# Minibinder mutations against ribosome-binding factor A

The target is bacterial ribosome-binding factor A.

Target sequence: MHVKRADRVGVLVQREISDLLLTKIKDPRLDLVTITQVRISDNLQSARIYFCAAGGDERKESVLAGFHSAVGYLKRELGCRLELRNVPELKFIYDESFDRAAALNEVFETMHNETN

Starting binder sequence: SERMREAIAFFLRLIVRLQKTKKPEELYKKGKKFLEKNFGELEGNRFYRHNEKFAEKILARRRAQ

Structure prediction before any mutation:
Amino acid sequence: MHVKRADRVGVLVQREISDLLLTKIKDPRLDLVTITQVRISDNLQSARIYFCAAGGDERKESVLAGFHSAVGYLKRELGCRLELRNVPELKFIYDESFDRAAALNEVFETMHNETN
Amino acid sequence: SERMREAIAFFLRLIVRLQKTKKPEELYKKGKKFLEKNFGELEGNRFYRHNEKFAEKILARRRAQ
Repeated sequence: MHVKRADRVGVLVQREISDLLLTKIKDPRLDLVTITQVRISDNLQSARIYFCAAGGDERKESVLAGFHSAVGYLKRELGCRLELRNVPELKFIYDESFDRAAALNEVFETMHNETN
Repeated sequence: SERMREAIAFFLRLIVRLQKTKKPEELYKKGKKFLEKNFGELEGNRFYRHNEKFAEKILARRRAQ
């Protein structure tokens, strides 16, 4: 089974950015942000990085501004950690698929009466 | 996968509630039980563990206040 290099790099990019968000980045705009998917172009020149955030879509613009501020640092860390000669251009895309309440979360809230 | 997406959505909601609740440790304990019941097969997944660490990060912040 052969996995395309772009797919392998995408998995690694997702992993490393997630780790940086958890352990290194202190920008409050990027707090509690989850990287949900990374799609690398076949020529490895661009990376689409999908994200969601605790608090939902009202945080979208703030998180985007935080990523814009951090992009140089993220590219530098990716180049170092993944030993990439050329780091793909990073494009951050809000993942709308997590904005709806999960059915199980609604059941949990109802069962546990946590409205207060 | 769809199961992992559901787990992430649950974590995101749980984290918001953990930031606001008067009893964050109690809520986290209940939330973990619910996660084990409904998403137990995903507990070894690094993506699940990363989001679990977010929840623990919030709990630690609440303890420091």

Every structure and binding outcome here is a prediction drawn from a modeled interface, not a measurement.

## Phe54Leu

What happens when Phe54, in the binder's third helix, becomes leucine?

The candidate far outperforms the starting design in silico and becomes the parent, the base for further mutations. Leucine keeps phenylalanine's contacts with target Leu22 and Leu32 but gives up Val33. Binder Phe10 and Arg13 gain contacts with target Leu104 and Phe108, respectively, so the smaller side chain may let the whole binder settle better.

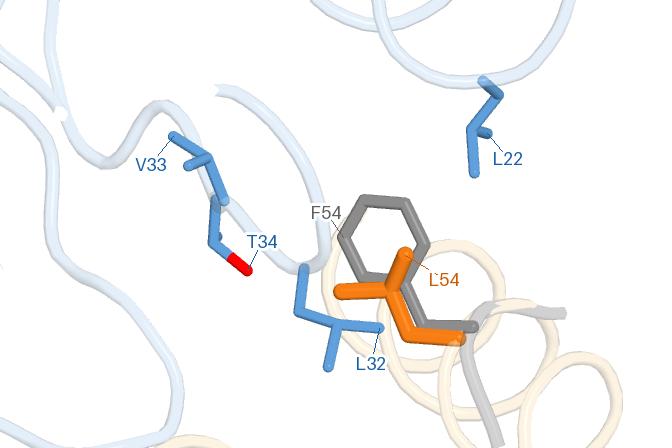
Phe54Leu near target Leu22, Leu32 and Val33, with the old side chain gray, the new one orange and target residues blue. These views use one predicted model apiece and draw its polar contacts as dashes; only those that persist from model to model count as bonds in the text.

## Glu26Arg, Lys30His and Arg61Pro

How do Glu26Arg and Lys30His in helix 2 fare with Arg61Pro in helix 3?

Together they underperform the parent by a wide margin in silico. Arg26 adds a hydrogen bond to the backbone of target Glu114, but the salt bridges from Lys30 to target Glu114 and from Arg61 to target Asp31 disappear. Proline may also distort its helix, though no single mutation can be blamed.

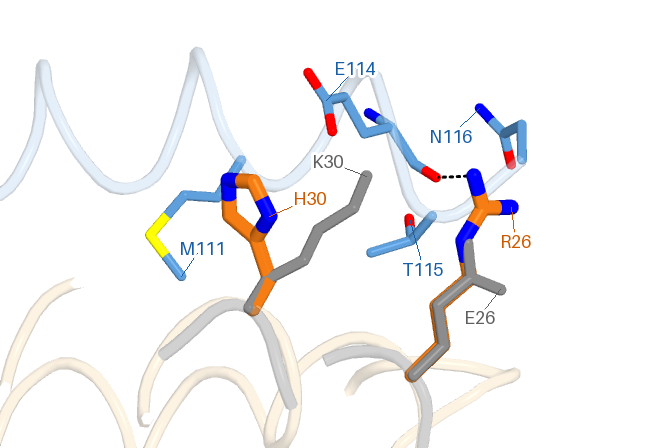
Lys30His and Glu26Arg beside target Met111, Glu114 and Thr115.

## His50Gln

Can glutamine stand in for His50 in helix 3?

In silico, this candidate greatly underperforms the parent. Histidine rests against target Leu22 and Thr34 and hydrogen-bonds to the Val33 backbone. Glutamine bonds to target Gln14, Ser18 and Thr34 instead, leaving Leu22 and Val33. The new hydrogen bonds apparently cannot replace the ring's fit.

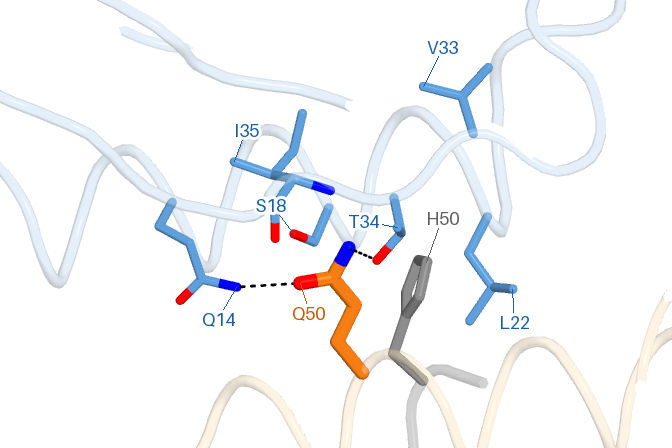
His50Gln among target Gln14, Ser18, Leu22, Val33 and Thr34.

## Phe47Leu

What follows from replacing Phe47, in helix 3, with leucine?

Phe47Leu outperforms the parent in silico and is carried forward. The ring lies against target Gln14 and Thr36, whereas leucine meets Thr34 on the target strand. A compact hydrophobic group may suit that surface better, even though binder Arg46 loses its hydrogen bond to target Gln14.

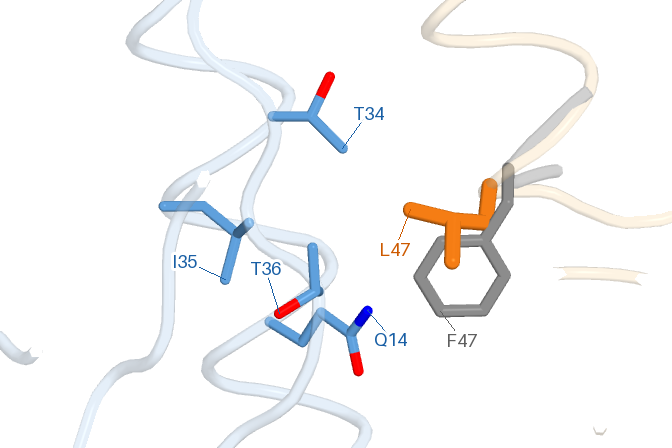
Phe47Leu with target Gln14, Thr34 and Thr36.

## Lys22Glu

Does reversing the charge of Lys22, in a binder loop, matter?

The candidate ties with the parent in silico and is not kept. Lysine only grazes target Thr115 and Asn116, and glutamate makes no lasting contact, so this position seems peripheral.

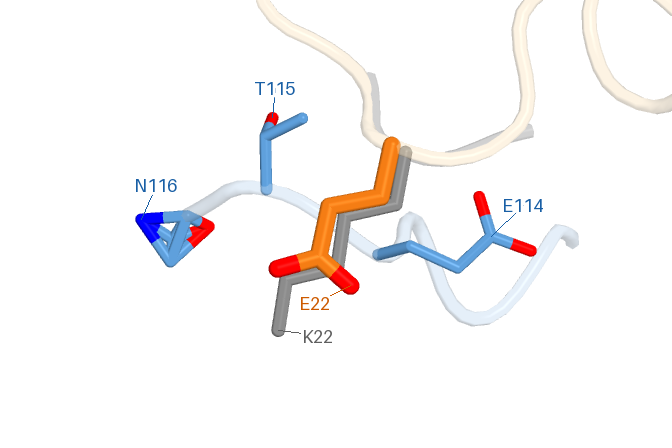
Lys22Glu near target Glu114, Thr115 and Asn116.

## Arg5Leu

How does the binder respond to Arg5Leu in helix 1?

Performance in silico is about unchanged, and the parent stays. Leucine loses arginine's hydrogen bond to target Ser97 but still lies against Ser97 and Phe98, suggesting that the bond contributes little.

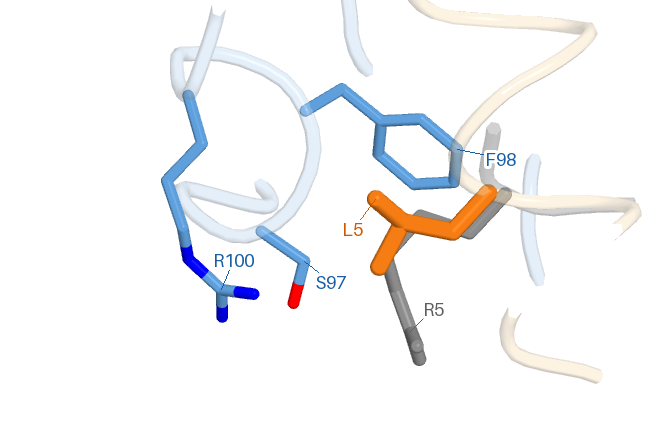
Arg5Leu beside target Ser97, Phe98 and Arg100.

## Leu12Met, Lys30Gly and Ile58Glu

What comes of mutating each helix at once, with Leu12Met, Lys30Gly and Ile58Glu?

This combination underperforms the parent in silico. Met12 keeps target Ala53 and Ala54 but loses Cys52, Gly30 forfeits the salt bridge to target Glu114, and Glu58 only brushes target Leu32, where isoleucine makes hydrophobic contact. Any of these losses could contribute.

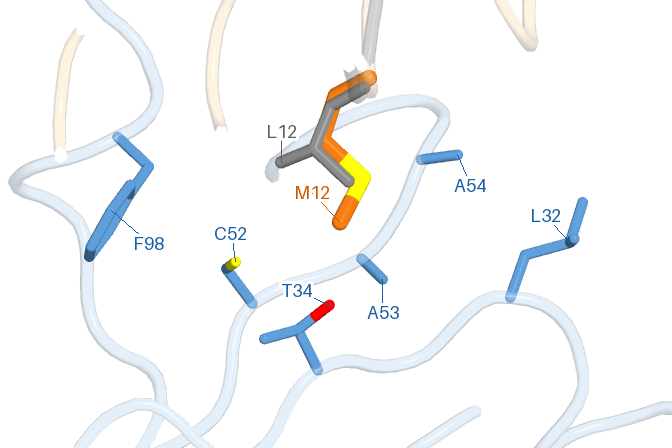
Leu12Met near target Cys52, Ala53 and Ala54.

## Arg5Lys, Glu6Ala and Leu54Ile

Where do Arg5Lys and Glu6Ala in helix 1, plus Leu54Ile in helix 3, leave the binder?

It roughly matches the parent in silico, and none of the mutations is retained. Lys5 preserves arginine's contacts, and the Ala6 backbone gains a hydrogen bond to target Asn105. Ile54 keeps target Leu32 but loses Leu22, while binder Lys57 loses its salt bridge to target Asp31. Gains and losses may cancel.

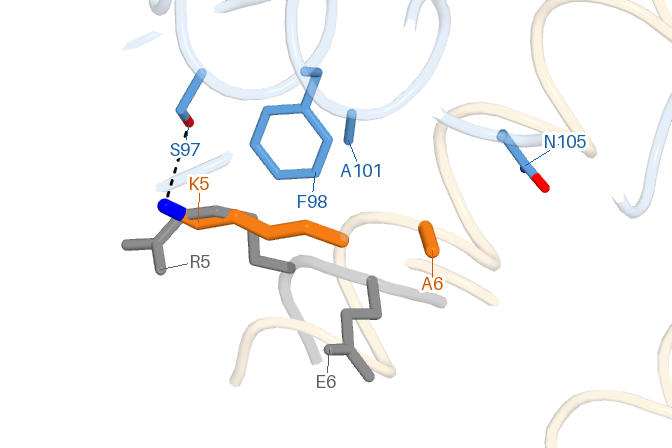
Arg5Lys and Glu6Ala with target Ser97, Phe98 and Asn105.

## Ile8Leu, Leu27Met and Arg61Leu

What is the effect of Ile8Leu, Leu27Met and Arg61Leu, one in each helix?

The candidate heavily underperforms the parent in silico. In the parent, Ile8 touches target Phe98, Leu27 meets target Met111 and Thr115, and Arg61 pairs with target Asp31. Leucine cannot form that salt bridge, but the candidate cannot be placed reliably on the target, so the cause remains open.

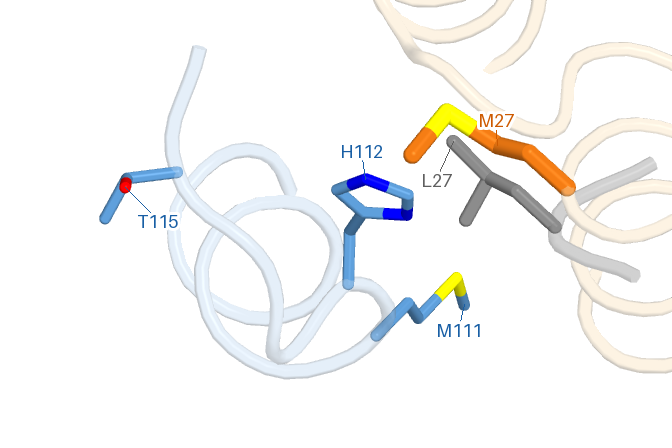
Leu27Met near target Met111, His112 and Thr115.

## His50Ile

How does hydrophobic isoleucine fare in place of His50 in helix 3?

His50Ile underperforms the parent severely in silico. Isoleucine keeps target Ser18 and Leu22 and adds Asp19, but loses Thr34 and the hydrogen bond to the Val33 backbone. Glutamine loses that bond too, which suggests that it helps anchor the binder.

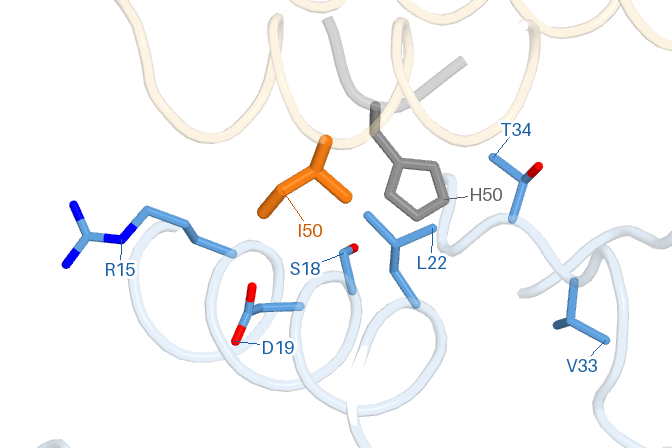
His50Ile among target Ser18, Asp19, Leu22, Val33 and Thr34.

## Arg5Thr, Phe10Tyr and Leu47Asp

What happens when Arg5Thr and Phe10Tyr in helix 1 accompany Leu47Asp in helix 3?

In silico, the trio underperforms the parent by a large margin. No dependable bound arrangement emerges, so the new contacts are unknown. In the parent, Arg5 meets target Ser97 and Phe98, Phe10 meets target Phe108 and Met111, and Leu47 meets target Thr34. Burying a charge at position 47 could be costly, but this candidate does not isolate that effect.

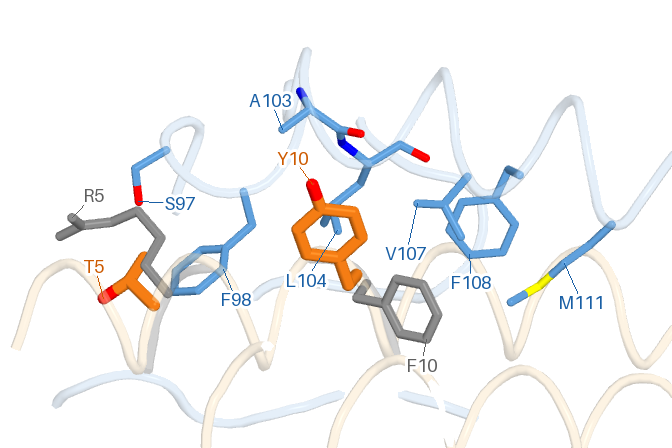
Phe10Tyr and Arg5Thr, laid onto the parent's pose, near target Ser97, Phe98, Phe108 and Met111.

## Asn51Leu

Is leucine interchangeable with the similarly sized Asn51 in helix 3?

The leucine candidate sharply underperforms the parent in silico. Asparagine sits against target Thr34 and hydrogen-bonds to it, while leucine cannot make that bond and scarcely reaches the residue. Binder Leu12 and Ile15 also lose target Ala54 and Leu32, respectively, so the bond may help position the wider interface.

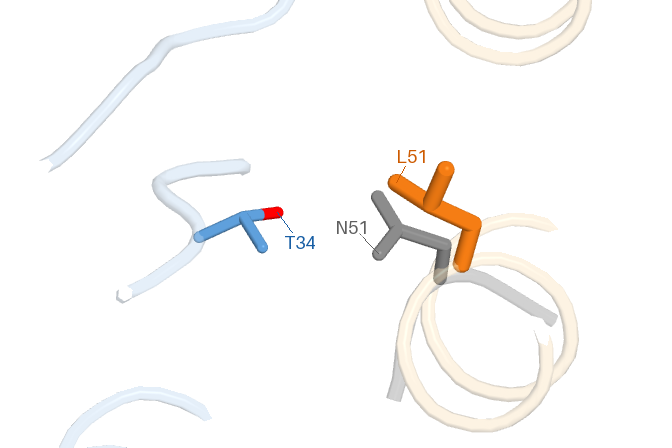
Asn51Leu beside target Thr34.

## Leu47Gln

What does polar glutamine do in place of Leu47 in helix 3?

It greatly underperforms the parent's leucine in silico. The contacts do not explain this, since glutamine keeps target Thr34 and adds Thr36, including a backbone hydrogen bond. Possibly, stripping water from the amide costs more than that bond repays.

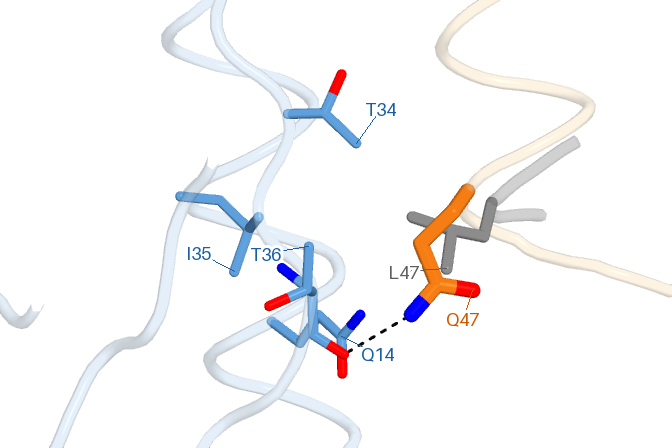
Leu47Gln with target Thr34, Ile35 and Thr36.

## Glu6Lys, Phe10Ala and Arg46Glu

How do Glu6Lys and Phe10Ala in helix 1 combine with Arg46Glu in helix 3?

The result underperforms the parent in silico. Glu46 turns a like-charge encounter with target Arg15 into a salt bridge, and position 6 has little contact either way. Ala10, however, loses the ring's contacts with target Phe108 and Met111, which may outweigh the improved charge pairing.

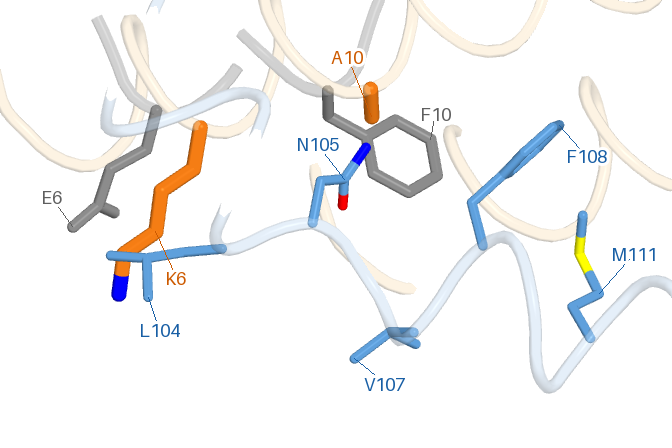
Phe10Ala and Glu6Lys near target Leu104, Phe108 and Met111.

## Lys30Tyr

What changes when Lys30 in helix 2 becomes tyrosine?

Lys30Tyr underperforms the parent in silico. Both side chains touch target Met111, but only lysine forms a salt bridge with target Glu114. A flexible, positive side chain probably suits this end of the target helix better.

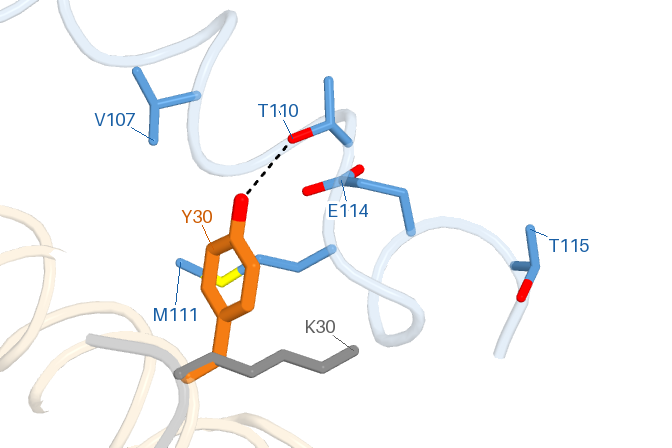
Lys30Tyr beside target Met111, Glu114 and Thr115.

## Arg13Glu, Arg46Phe and Ile58Val

How does Arg13Glu in helix 1 fare alongside Arg46Phe and Ile58Val in helix 3?

The candidate outperforms the parent in silico, and all three mutations carry forward. Glu13 loses a hydrogen bond to target Asn105 but keeps Phe108 and adds Ala101 and Leu104. Phe46 removes a positive charge beside target Arg15 and spreads across Gln14, Arg15 and Ser18, while Val58 retains target Leu32. Less repulsion and broader packing are plausible reasons, though the credit cannot be divided.

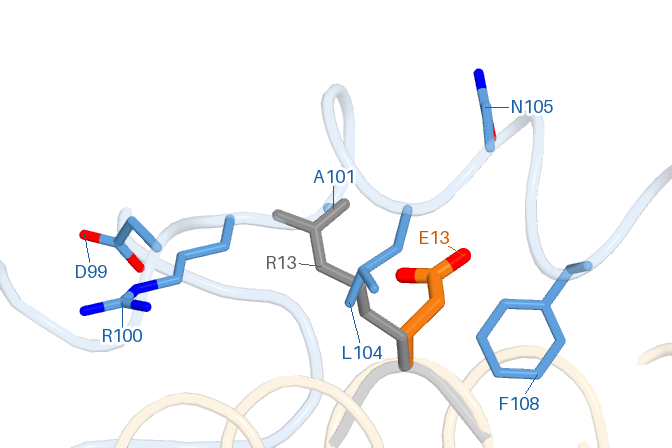
Arg13Glu among target Ala101, Leu104, Asn105 and Phe108.

## Ile8Ser, Phe10Trp and Lys30Gln

What results from Ile8Ser and Phe10Trp in helix 1 with Lys30Gln in helix 2?

In silico, this set underperforms the parent. Trp10 adds target Leu104 to phenylalanine's contacts, and Ser8 still meets target Phe98, though with less hydrophobic surface. Gln30 loses the hydrogen bonds that lysine now makes to target Thr115 and the Met111 backbone. The losses may exceed whatever the larger ring offers.

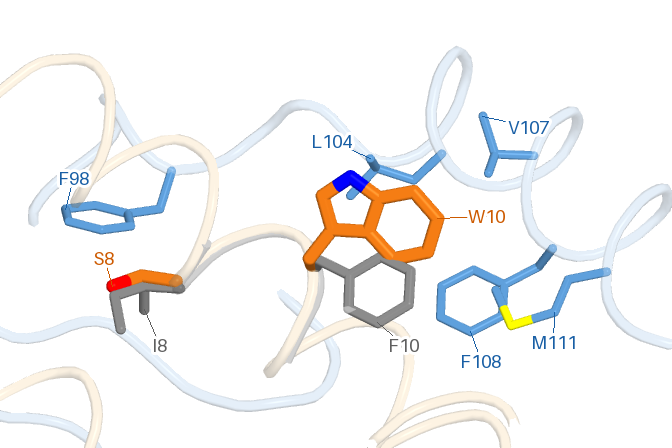
Phe10Trp and Ile8Ser with target Phe98, Leu104, Val107, Phe108 and Met111.

## Glu26Leu

Does Glu26Leu, which removes a charge from helix 2, make a difference?

The candidate is on a par with the parent in silico, so Glu26 stays. Glutamate only skims target Thr115 and leucine finds no stable partner, which suggests little is at stake here.

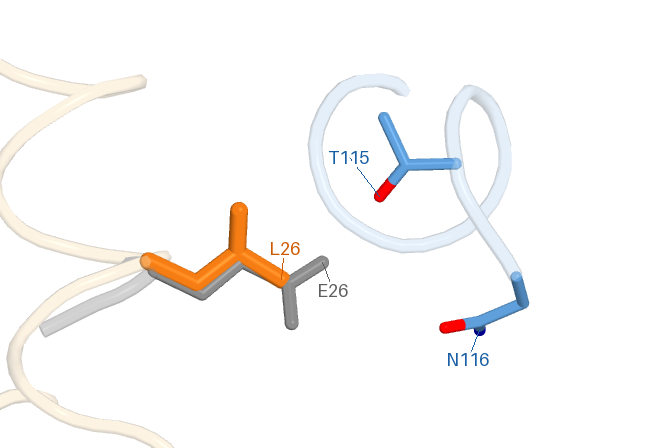
Glu26Leu near target Thr115 and Asn116.

## Arg5Phe

What does an aromatic ring do in place of Arg5 in helix 1?

Arg5Phe comes out about level with the parent in silico and is not adopted. Phenylalanine keeps the contact with target Phe98 and removes a like charge near target Arg100, without evident benefit. As with leucine, the position appears tolerant.

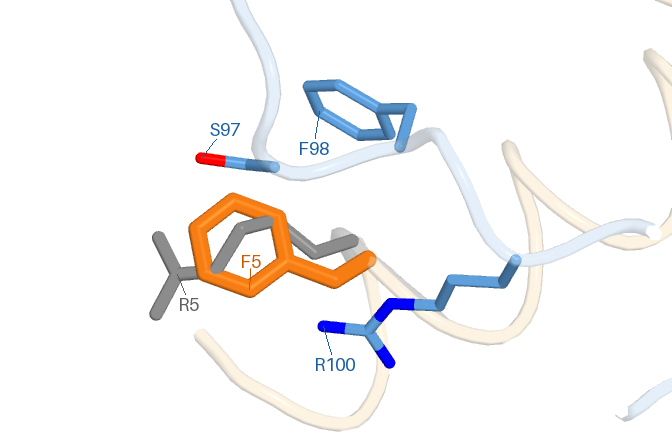
Arg5Phe beside target Ser97, Phe98 and Arg100.

## The resulting design and what the target wants

The best design overall carries Arg13Glu, Arg46Phe, Phe47Leu, Phe54Leu and Ile58Val, and it far outperforms the starting binder in silico.

Final binder sequence: SERMREAIAFFLELIVRLQKTKKPEELYKKGKKFLEKNFGELEGNFLYRHNEKLAEKVLARRRAQ

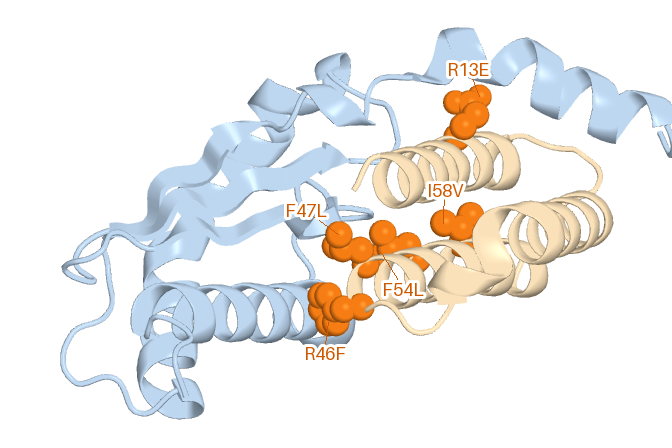
The final complex, with the target pale blue, the binder pale orange and side chains that differ from the start as orange spheres.

In binder helix 3, the predictions favor His50 and Asn51, which hydrogen-bond to the target strand at Val33 and Thr34. Around them, they favor aliphatic side chains: leucine over phenylalanine at binder positions 47 and 54, and valine or isoleucine at 58, together covering target Leu22, Leu32 and Thr34. The best design also sets Phe46 against target Arg15 and pairs Lys57 and Arg61 with target Asp31, although none of these is tested alone.

In helices 1 and 2, the favored designs keep Ile8 on target Phe98, Phe10 on target Val107, Phe108 and Met111, and Leu12 on target Cys52 and Ala54. Support for these hydrophobic residues comes only from combined mutations. Lysine is preferred at binder position 30, within reach of target Glu114 or Thr115, while binder positions 5, 22 and 26 tolerate the single substitutions tried.

The predictions argue against replacing His50 or Asn51, putting a polar side chain at 47, or giving up Lys30, and more tentatively against removing Phe10 or Arg61. Extra hydrogen bonds alone do not ensure stronger predicted binding.